Interviewer: The starting design is a nanobody against the Rho termination protein of Desulfovibrionaceae.

Target: MSEEVKEISFEELELTKPLEKMTTKELRELCIAKLPMITGASGKDKDEIVAAIKELFGIEDEVTVSPYKQQIAELKKQIRALRADKEKVEERVVRDRIRRKINKLKKRTRKLAKTA

Nanobody: QVQLQESGGGLVQAGGSLRLSCAASGNFPRIISYGWYRQAPGKEREFVAGIAGKTTTDYADSVKGRFTISRDNAKNTVYLQMNSLKPEDTAVYYCAVAFRVALGPNANWDYWGQGTQVTVSS

This is the structural model for those sequences.
């Protein structure tokens, strides 16, 4: 790392394509070469590196949108699991309880997406 | 142009705490980095803390563990929480802003505040 000062603008990254279209290897090389203040890039996946760069430069992107993207993905995974559980259950009362859980998670997912 | 207004300085006993604030106003692009520097009488201005984005921070070794930099982007304001204050922390504290990533003691800053006095008595 250079010894003292880390100064760079987003334009000085000289990107030839959007961050979202870069590979994990390209993003890691970019961080090593130009963004050493982003520590642990070798341990981050692509989405984490892109999010870190955007957070650093204050970029809000309609496509890469939400600091809550991982939370939304986790909620959607829970919804899929509950739908699978509902398929295994025939009793109406139990199915309705699962349905209500699913609906609550869907509402929370939409709220996080709007808040982001 | 950016106007920077520091506040929160004053006189405090050793071991005490202060919280400095610096609010940016005016017409400017998004502030990417904030810094705090200090200058004691007869000494050169020295780096205290910097923040780029919301979470990327750097601290001078002399304040690490005692001082915390943070920001509120909705208010265009940077803060310096100073705990366990020592007489050696006595200085005029300056905030600075940059419209790019800028971290470390020799970073170049676009605008500086007027400074606020912090005096730590024994």

How does it sit?

Designer: All structures and outcomes here are computed, not measured. Numbering runs sequentially along each chain, without an antibody scheme.

CDR3 follows the target's N-terminal loop, with Val101 and Leu103 making backbone hydrogen bonds to target Ile8 and Lys6. Arg100 forms a salt bridge with target Glu7, which also hydrogen-bonds to the nanobody's Asn108. Ile32, Thr56 and Val101 cover a hydrophobic patch formed by target Met37, Leu56 and Phe57. Arg30 and Lys54 hydrogen-bond to target Gly58 and Glu55, respectively.

Interviewer: What does G53I/R100S/A102D do?

Designer: It underperforms the start in silico, with no reliable pose. Serine cannot keep Arg100's salt bridge, and Asp102 may be repelled by target Glu7, but the substitutions cannot be judged separately.

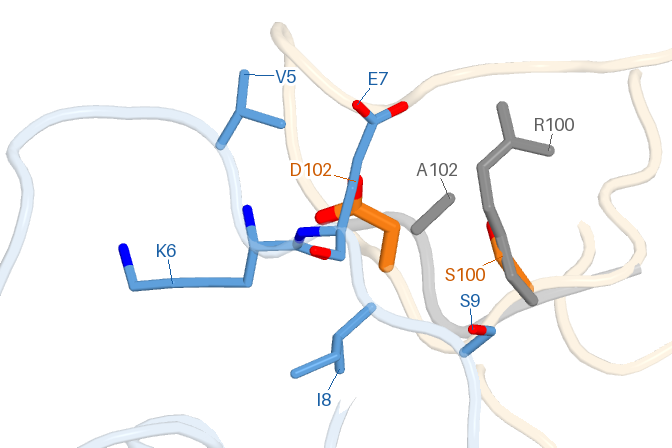
R100S and A102D overlaid on the earlier pose near target Lys6 and Glu7, with old side chains gray, new ones orange and target residues blue. Each close-up shows one of several predicted models, with close polar atoms joined by dashes; the text follows the consensus of the predictions, so the two can differ.

Interviewer: And T55I/L103A?

Designer: It comes out behind in the prediction and cannot be placed confidently. Thr55 only grazes target Glu55, whereas Leu103 rests against target Met37, so shortening the leucine may sacrifice hydrophobic contact.

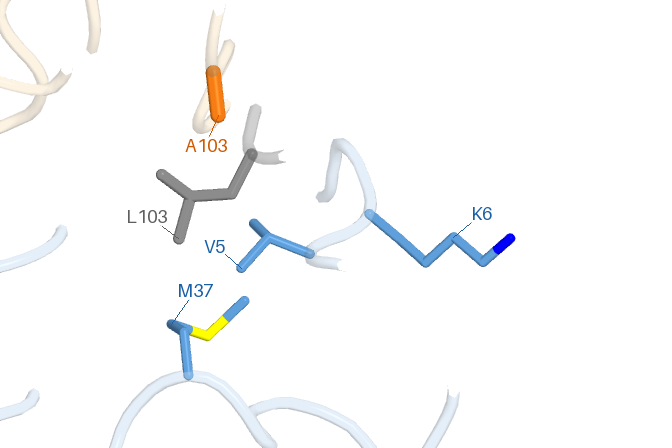
L103A beside target Val5, Lys6 and Met37.

Interviewer: What about T56V, in CDR2?

Designer: It outperforms the start in silico and becomes the reference, the design to build on and compare against. Both side chains touch target Met37 and Leu56. Valine replaces threonine's hydroxyl with a methyl, which probably suits those nonpolar neighbours better.

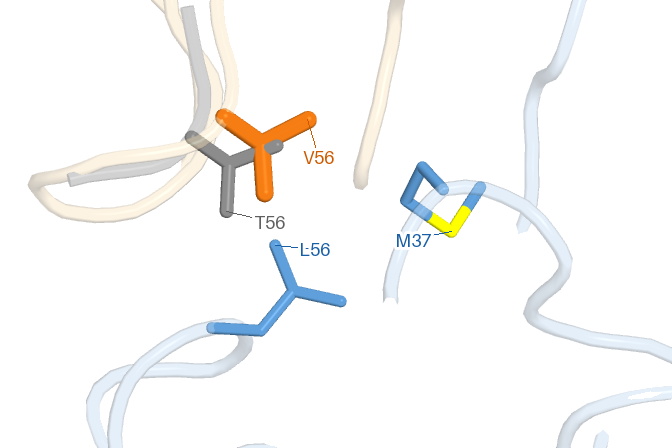
T56V beside target Met37 and Leu56.

Interviewer: How does G104E fare?

Designer: Predicted affinity is lower than the reference's. This CDR3 glycine has no stable target contact and the mutant has no dependable pose, so contacts leave the result unexplained.

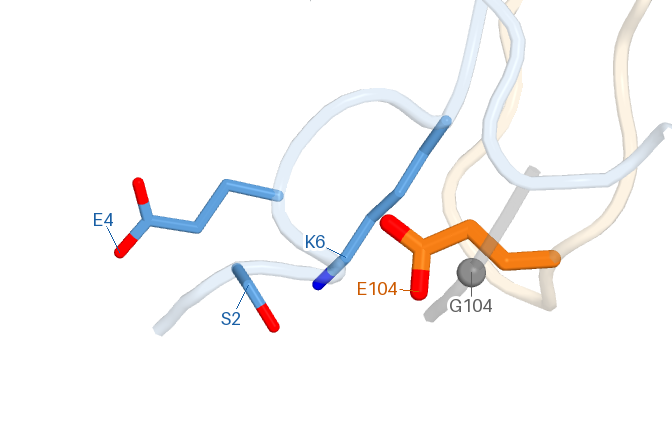
G104E near target Ser2, Glu4 and Lys6.

Interviewer: And K54R/Y59F/L103K?

Designer: This mutant underperforms in silico, and its placement is uncertain. Arg54 keeps lysine's charge, and Tyr59 has no consistent contact to lose. Putting a charged Lys103 beside hydrophobic target Met37 is a plausible cost.

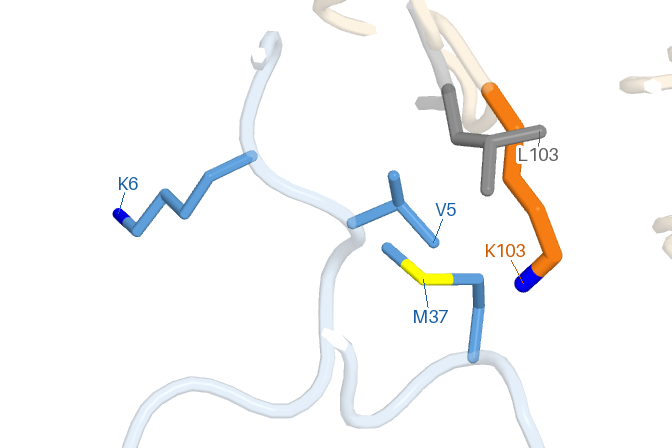
L103K near target Val5, Lys6 and Met37.

Interviewer: What happens with A52F/K54F/A98S?

Designer: It comes out far ahead in the prediction, and all three substitutions enter the reference. The pose shifts. Where Lys54 met target Glu55, Phe54 lies against target Leu56, Phe57 and Gly58, with a backbone hydrogen bond to that leucine. An aromatic ring plausibly suits this hydrophobic helix end.

Arg30 gains a hydrogen bond to the backbone of target Phe57, while the nanobody's Ile32 loses contact there. Phe52 only brushes the target and Ser98 makes no lasting contact, though this mutant alone cannot assign credit.

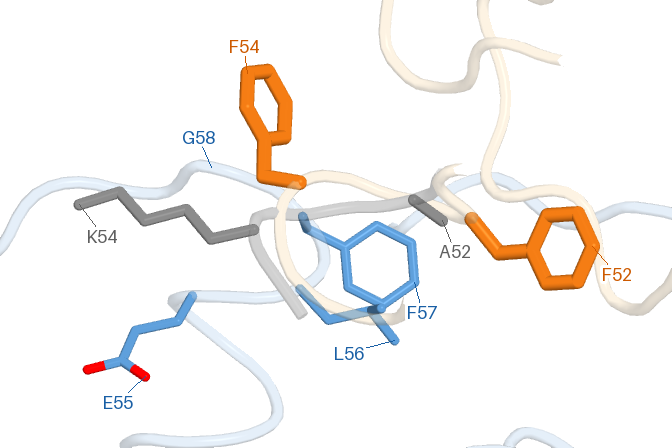
K54F and A52F beside target Glu55 through Gly58.

Interviewer: How about F54H/V101L/G104I?

Designer: Predicted affinity is much lower, and no clear pose emerges. Histidine is more polar than Phe54, and leucine may fit poorly where Val101 meets target Leu56 and Phe57. Ile104's share is unknown.

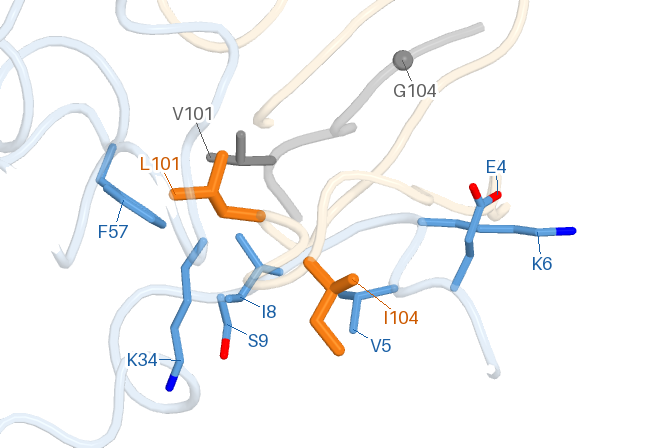
V101L and G104I overlaid on the earlier pose near target Lys6, Ile8 and Phe57.

Interviewer: And F52A/F54L/V56T?

Designer: It falls far behind in the prediction. In a shifted pose, Leu54's backbone bonds to target Glu55 instead of Leu56, and the nanobody's Thr56 leaves the hydrophobic patch. Arg100's salt bridge to target Glu7 and Leu103's backbone bond also go, suggesting that CDR2 changes can unsettle CDR3.

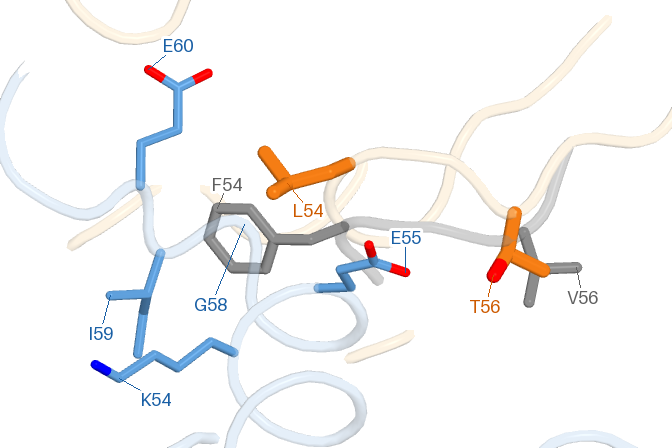
F54L and V56T near target Glu55, Gly58 and Glu60, with the old binder overlaid on the new pose.

Interviewer: What does G53F/R100Y/V101W give?

Designer: It underperforms heavily in silico, without a trustworthy pose. Tyrosine cannot replace Arg100's salt bridges to target Glu7 and Glu12, and the rings at nanobody positions 53 and 101 may crowd target Leu56.

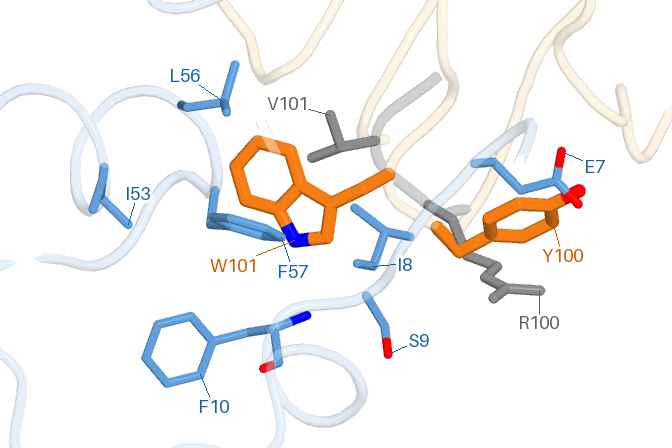
V101W and R100Y overlaid on the earlier pose near target Glu7, Ile8, Leu56 and Phe57.

Interviewer: And R100N/L103F/N106G?

Designer: Predicted affinity is far lower, with the pose unresolved. Losing Arg100's charge is again a suspect, although Phe103 also alters a side chain nestled between the target's loop and its Met37.

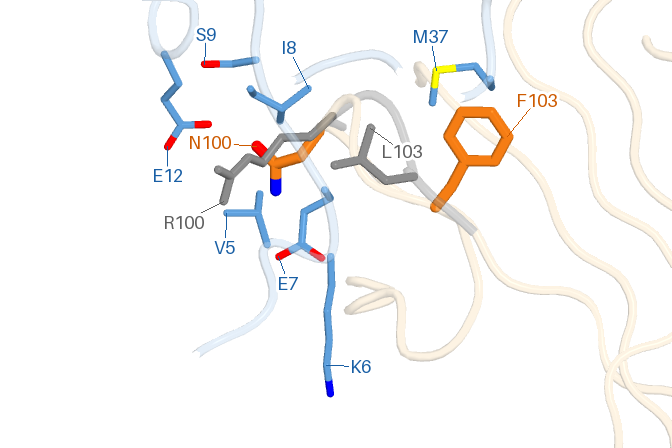
L103F and R100N overlaid on the earlier pose near target Glu7, Glu12 and Met37.

Interviewer: What about R30L/L103F?

Designer: It comes out behind in the prediction. Phe103 keeps leucine's contacts and adds target Pro36. In CDR1, however, Leu30 loses arginine's hydrogen bonds to the backbone of target Phe57 and Gly58, which seems the likelier cost. Val56 also slips off target Leu56.

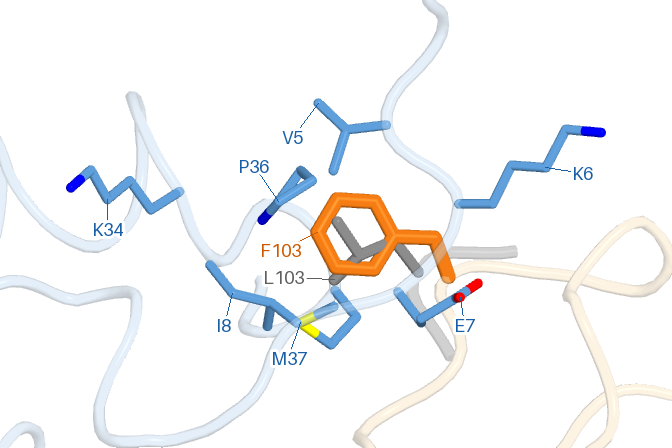
L103F beside target Lys6, Pro36 and Met37.

Interviewer: How does F52Y/R100K/N108L compare?

Designer: It underperforms by a wide margin in silico and has no convincing pose. Lys100 stays positive, so that charge alone does not protect this combination. Arginine's geometry, or polar Asn108 beside target Glu7, may matter.

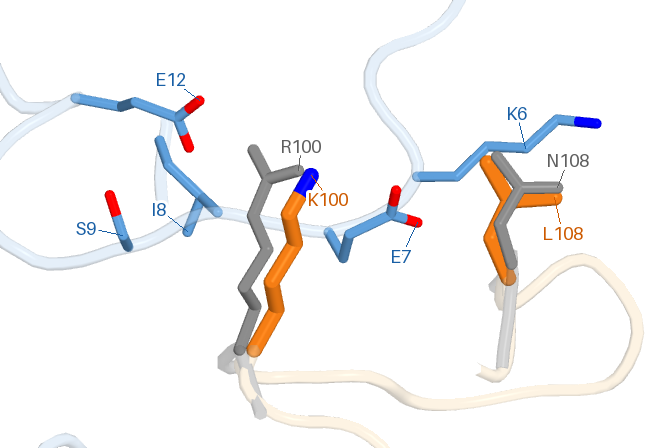
R100K and N108L overlaid on the earlier pose near target Glu7 and Glu12.

Interviewer: And T55K/N106Y?

Designer: The prediction puts it far behind. Thr55 rests on target Glu55, where lysine might seem attractive, and Asn106 hardly reaches target Lys6. Without a reliable pose, the cause is unclear.

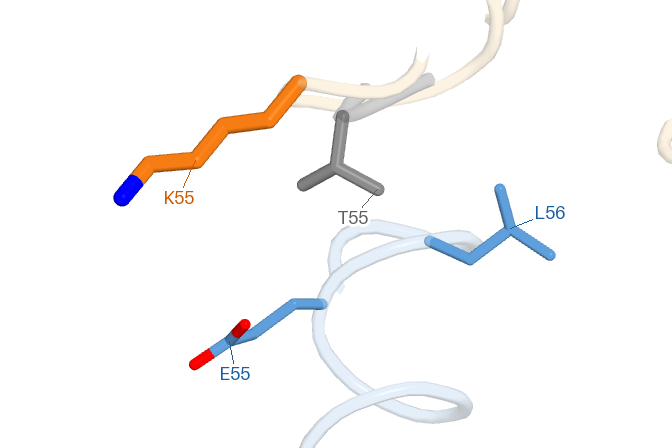
T55K overlaid on the earlier pose near target Glu55 and Leu56.

Interviewer: What does F54K do alone?

Designer: Predicted affinity is much lower, which isolates Phe54's importance. The pose shifts, Lys54's backbone bonds to target Glu55, and its side chain leaves target Leu56 and Phe57 untouched. Arg30 loses its hydrogen bonds to the target backbone, so the ring probably helps position CDR1 too.

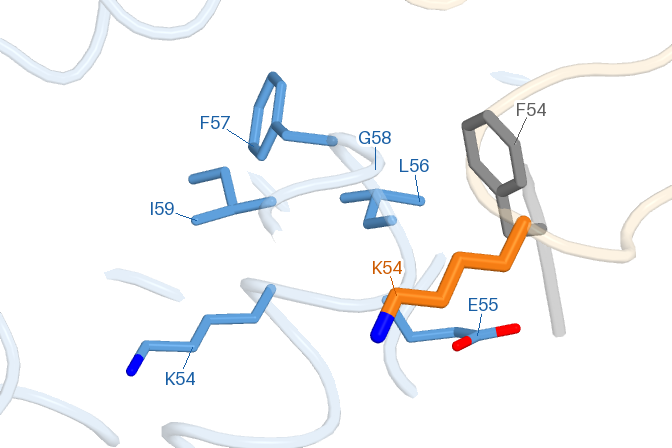
F54K beside target Glu55 through Gly58.

Interviewer: And V56T alone?

Designer: It underperforms sharply in silico. Thr56 keeps contact with target Met37 but loses target Leu56. As in the opposite substitution, valine is preferred, presumably because a hydroxyl is costly to bury here.

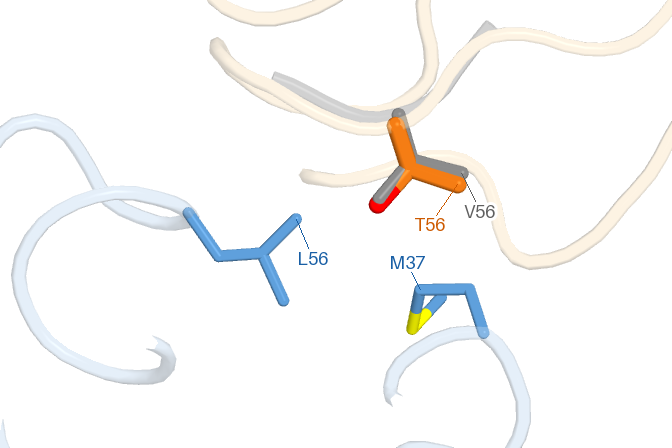
V56T beside target Met37 and Leu56.

Interviewer: What about F52A/F54R?

Designer: It lands far behind in the prediction. Ala52 skims target Leu56 much as phenylalanine does, but Arg54 trades the hydrophobic contacts for target Glu55, and Leu103 loses its hold on target Lys6. Losing Phe54 probably explains much of this.

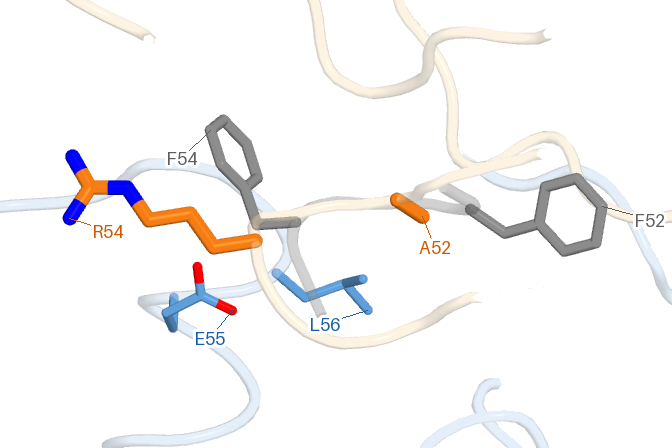
F54R and F52A near target Glu55 and Leu56, with the old binder overlaid on the new pose.

Interviewer: And F54M/L103F/N108Y?

Designer: Predicted affinity is far lower. The pose shifts and Met54 bonds to the backbone of target Glu55, as leucine does, suggesting that hydrophobicity alone is insufficient there. Val56 leaves its patch and Tyr108 scarcely meets target Glu7, while Phe103 keeps its backbone bond.

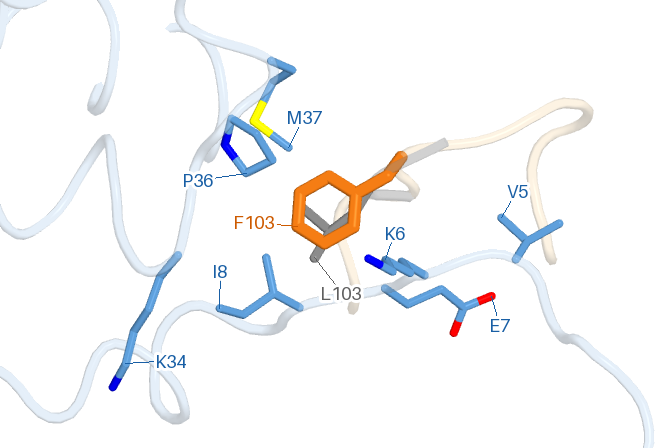
L103F near target Ile8, Pro36 and Met37.

Interviewer: How does A102V/G104L fare?

Designer: It outperforms the reference in silico, and both substitutions are kept. Val102 remains marginal to the interface. Where Gly104 only grazed target Lys6, Leu104 lies against target Glu4 and Lys6 and forms a backbone hydrogen bond with the latter. The nanobody's Asn106 and Ala107 also settle against that lysine. Longer pairing along the loop may explain the gain, though neither substitution is isolated.

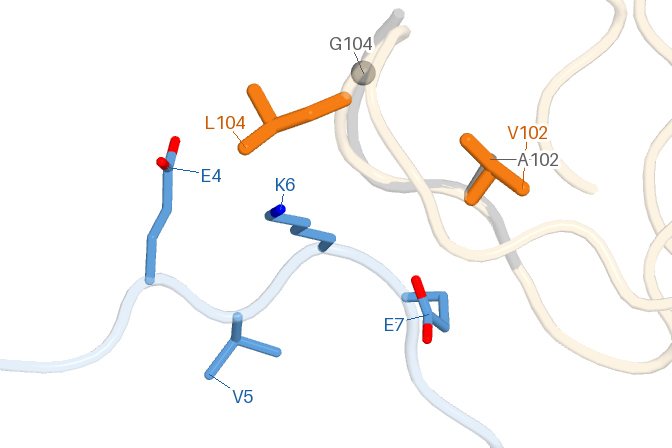
G104L and A102V beside target Glu4 through Glu7.

Interviewer: Which design is best overall?

Designer: The one carrying A52F/K54F/T56V/A98S/A102V/G104L. It comes out far ahead of the start in the prediction, with moderate confidence in its modelled interface.

Final design: QVQLQESGGGLVQAGGSLRLSCAASGNFPRIISYGWYRQAPGKEREFVAGIFGFTVTDYADSVKGRFTISRDNAKNTVYLQMNSLKPEDTAVYYCAVSFRVVLLPNANWDYWGQGTQVTVSS

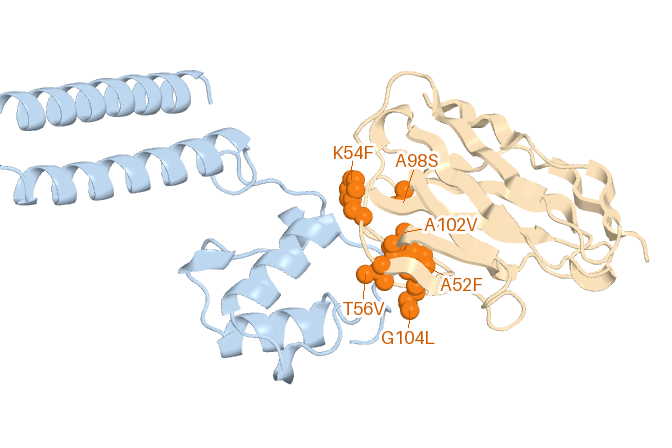
The final complex, with the target pale blue, the nanobody pale orange and side chains that differ from the start as orange spheres.

Interviewer: So what does this target want from a binder?

Designer: The predictions favor nonpolar cover for target Met37, Leu56 and Phe57. The clearest evidence is for the nanobody's aromatic Phe54 and small, hydrophobic Val56, with Val101 sharing that patch.

They also favor CDR3 backbone pairing with target Lys6 and Ile8 through the nanobody's aliphatic Val101, Leu103 and Leu104. Arg100 faces target Glu7 and Glu12, polar Asn108 meets target Glu7, and Arg30 reaches the backbone of target Gly58. These preferences are less certain because they rest on combined substitutions.

In the nanobody, the predictions argue against Lys54, Thr56 and Glu104 and, more tentatively, against other replacements for Phe54, enlarging Val101, shrinking or charging Leu103, or giving up either arginine.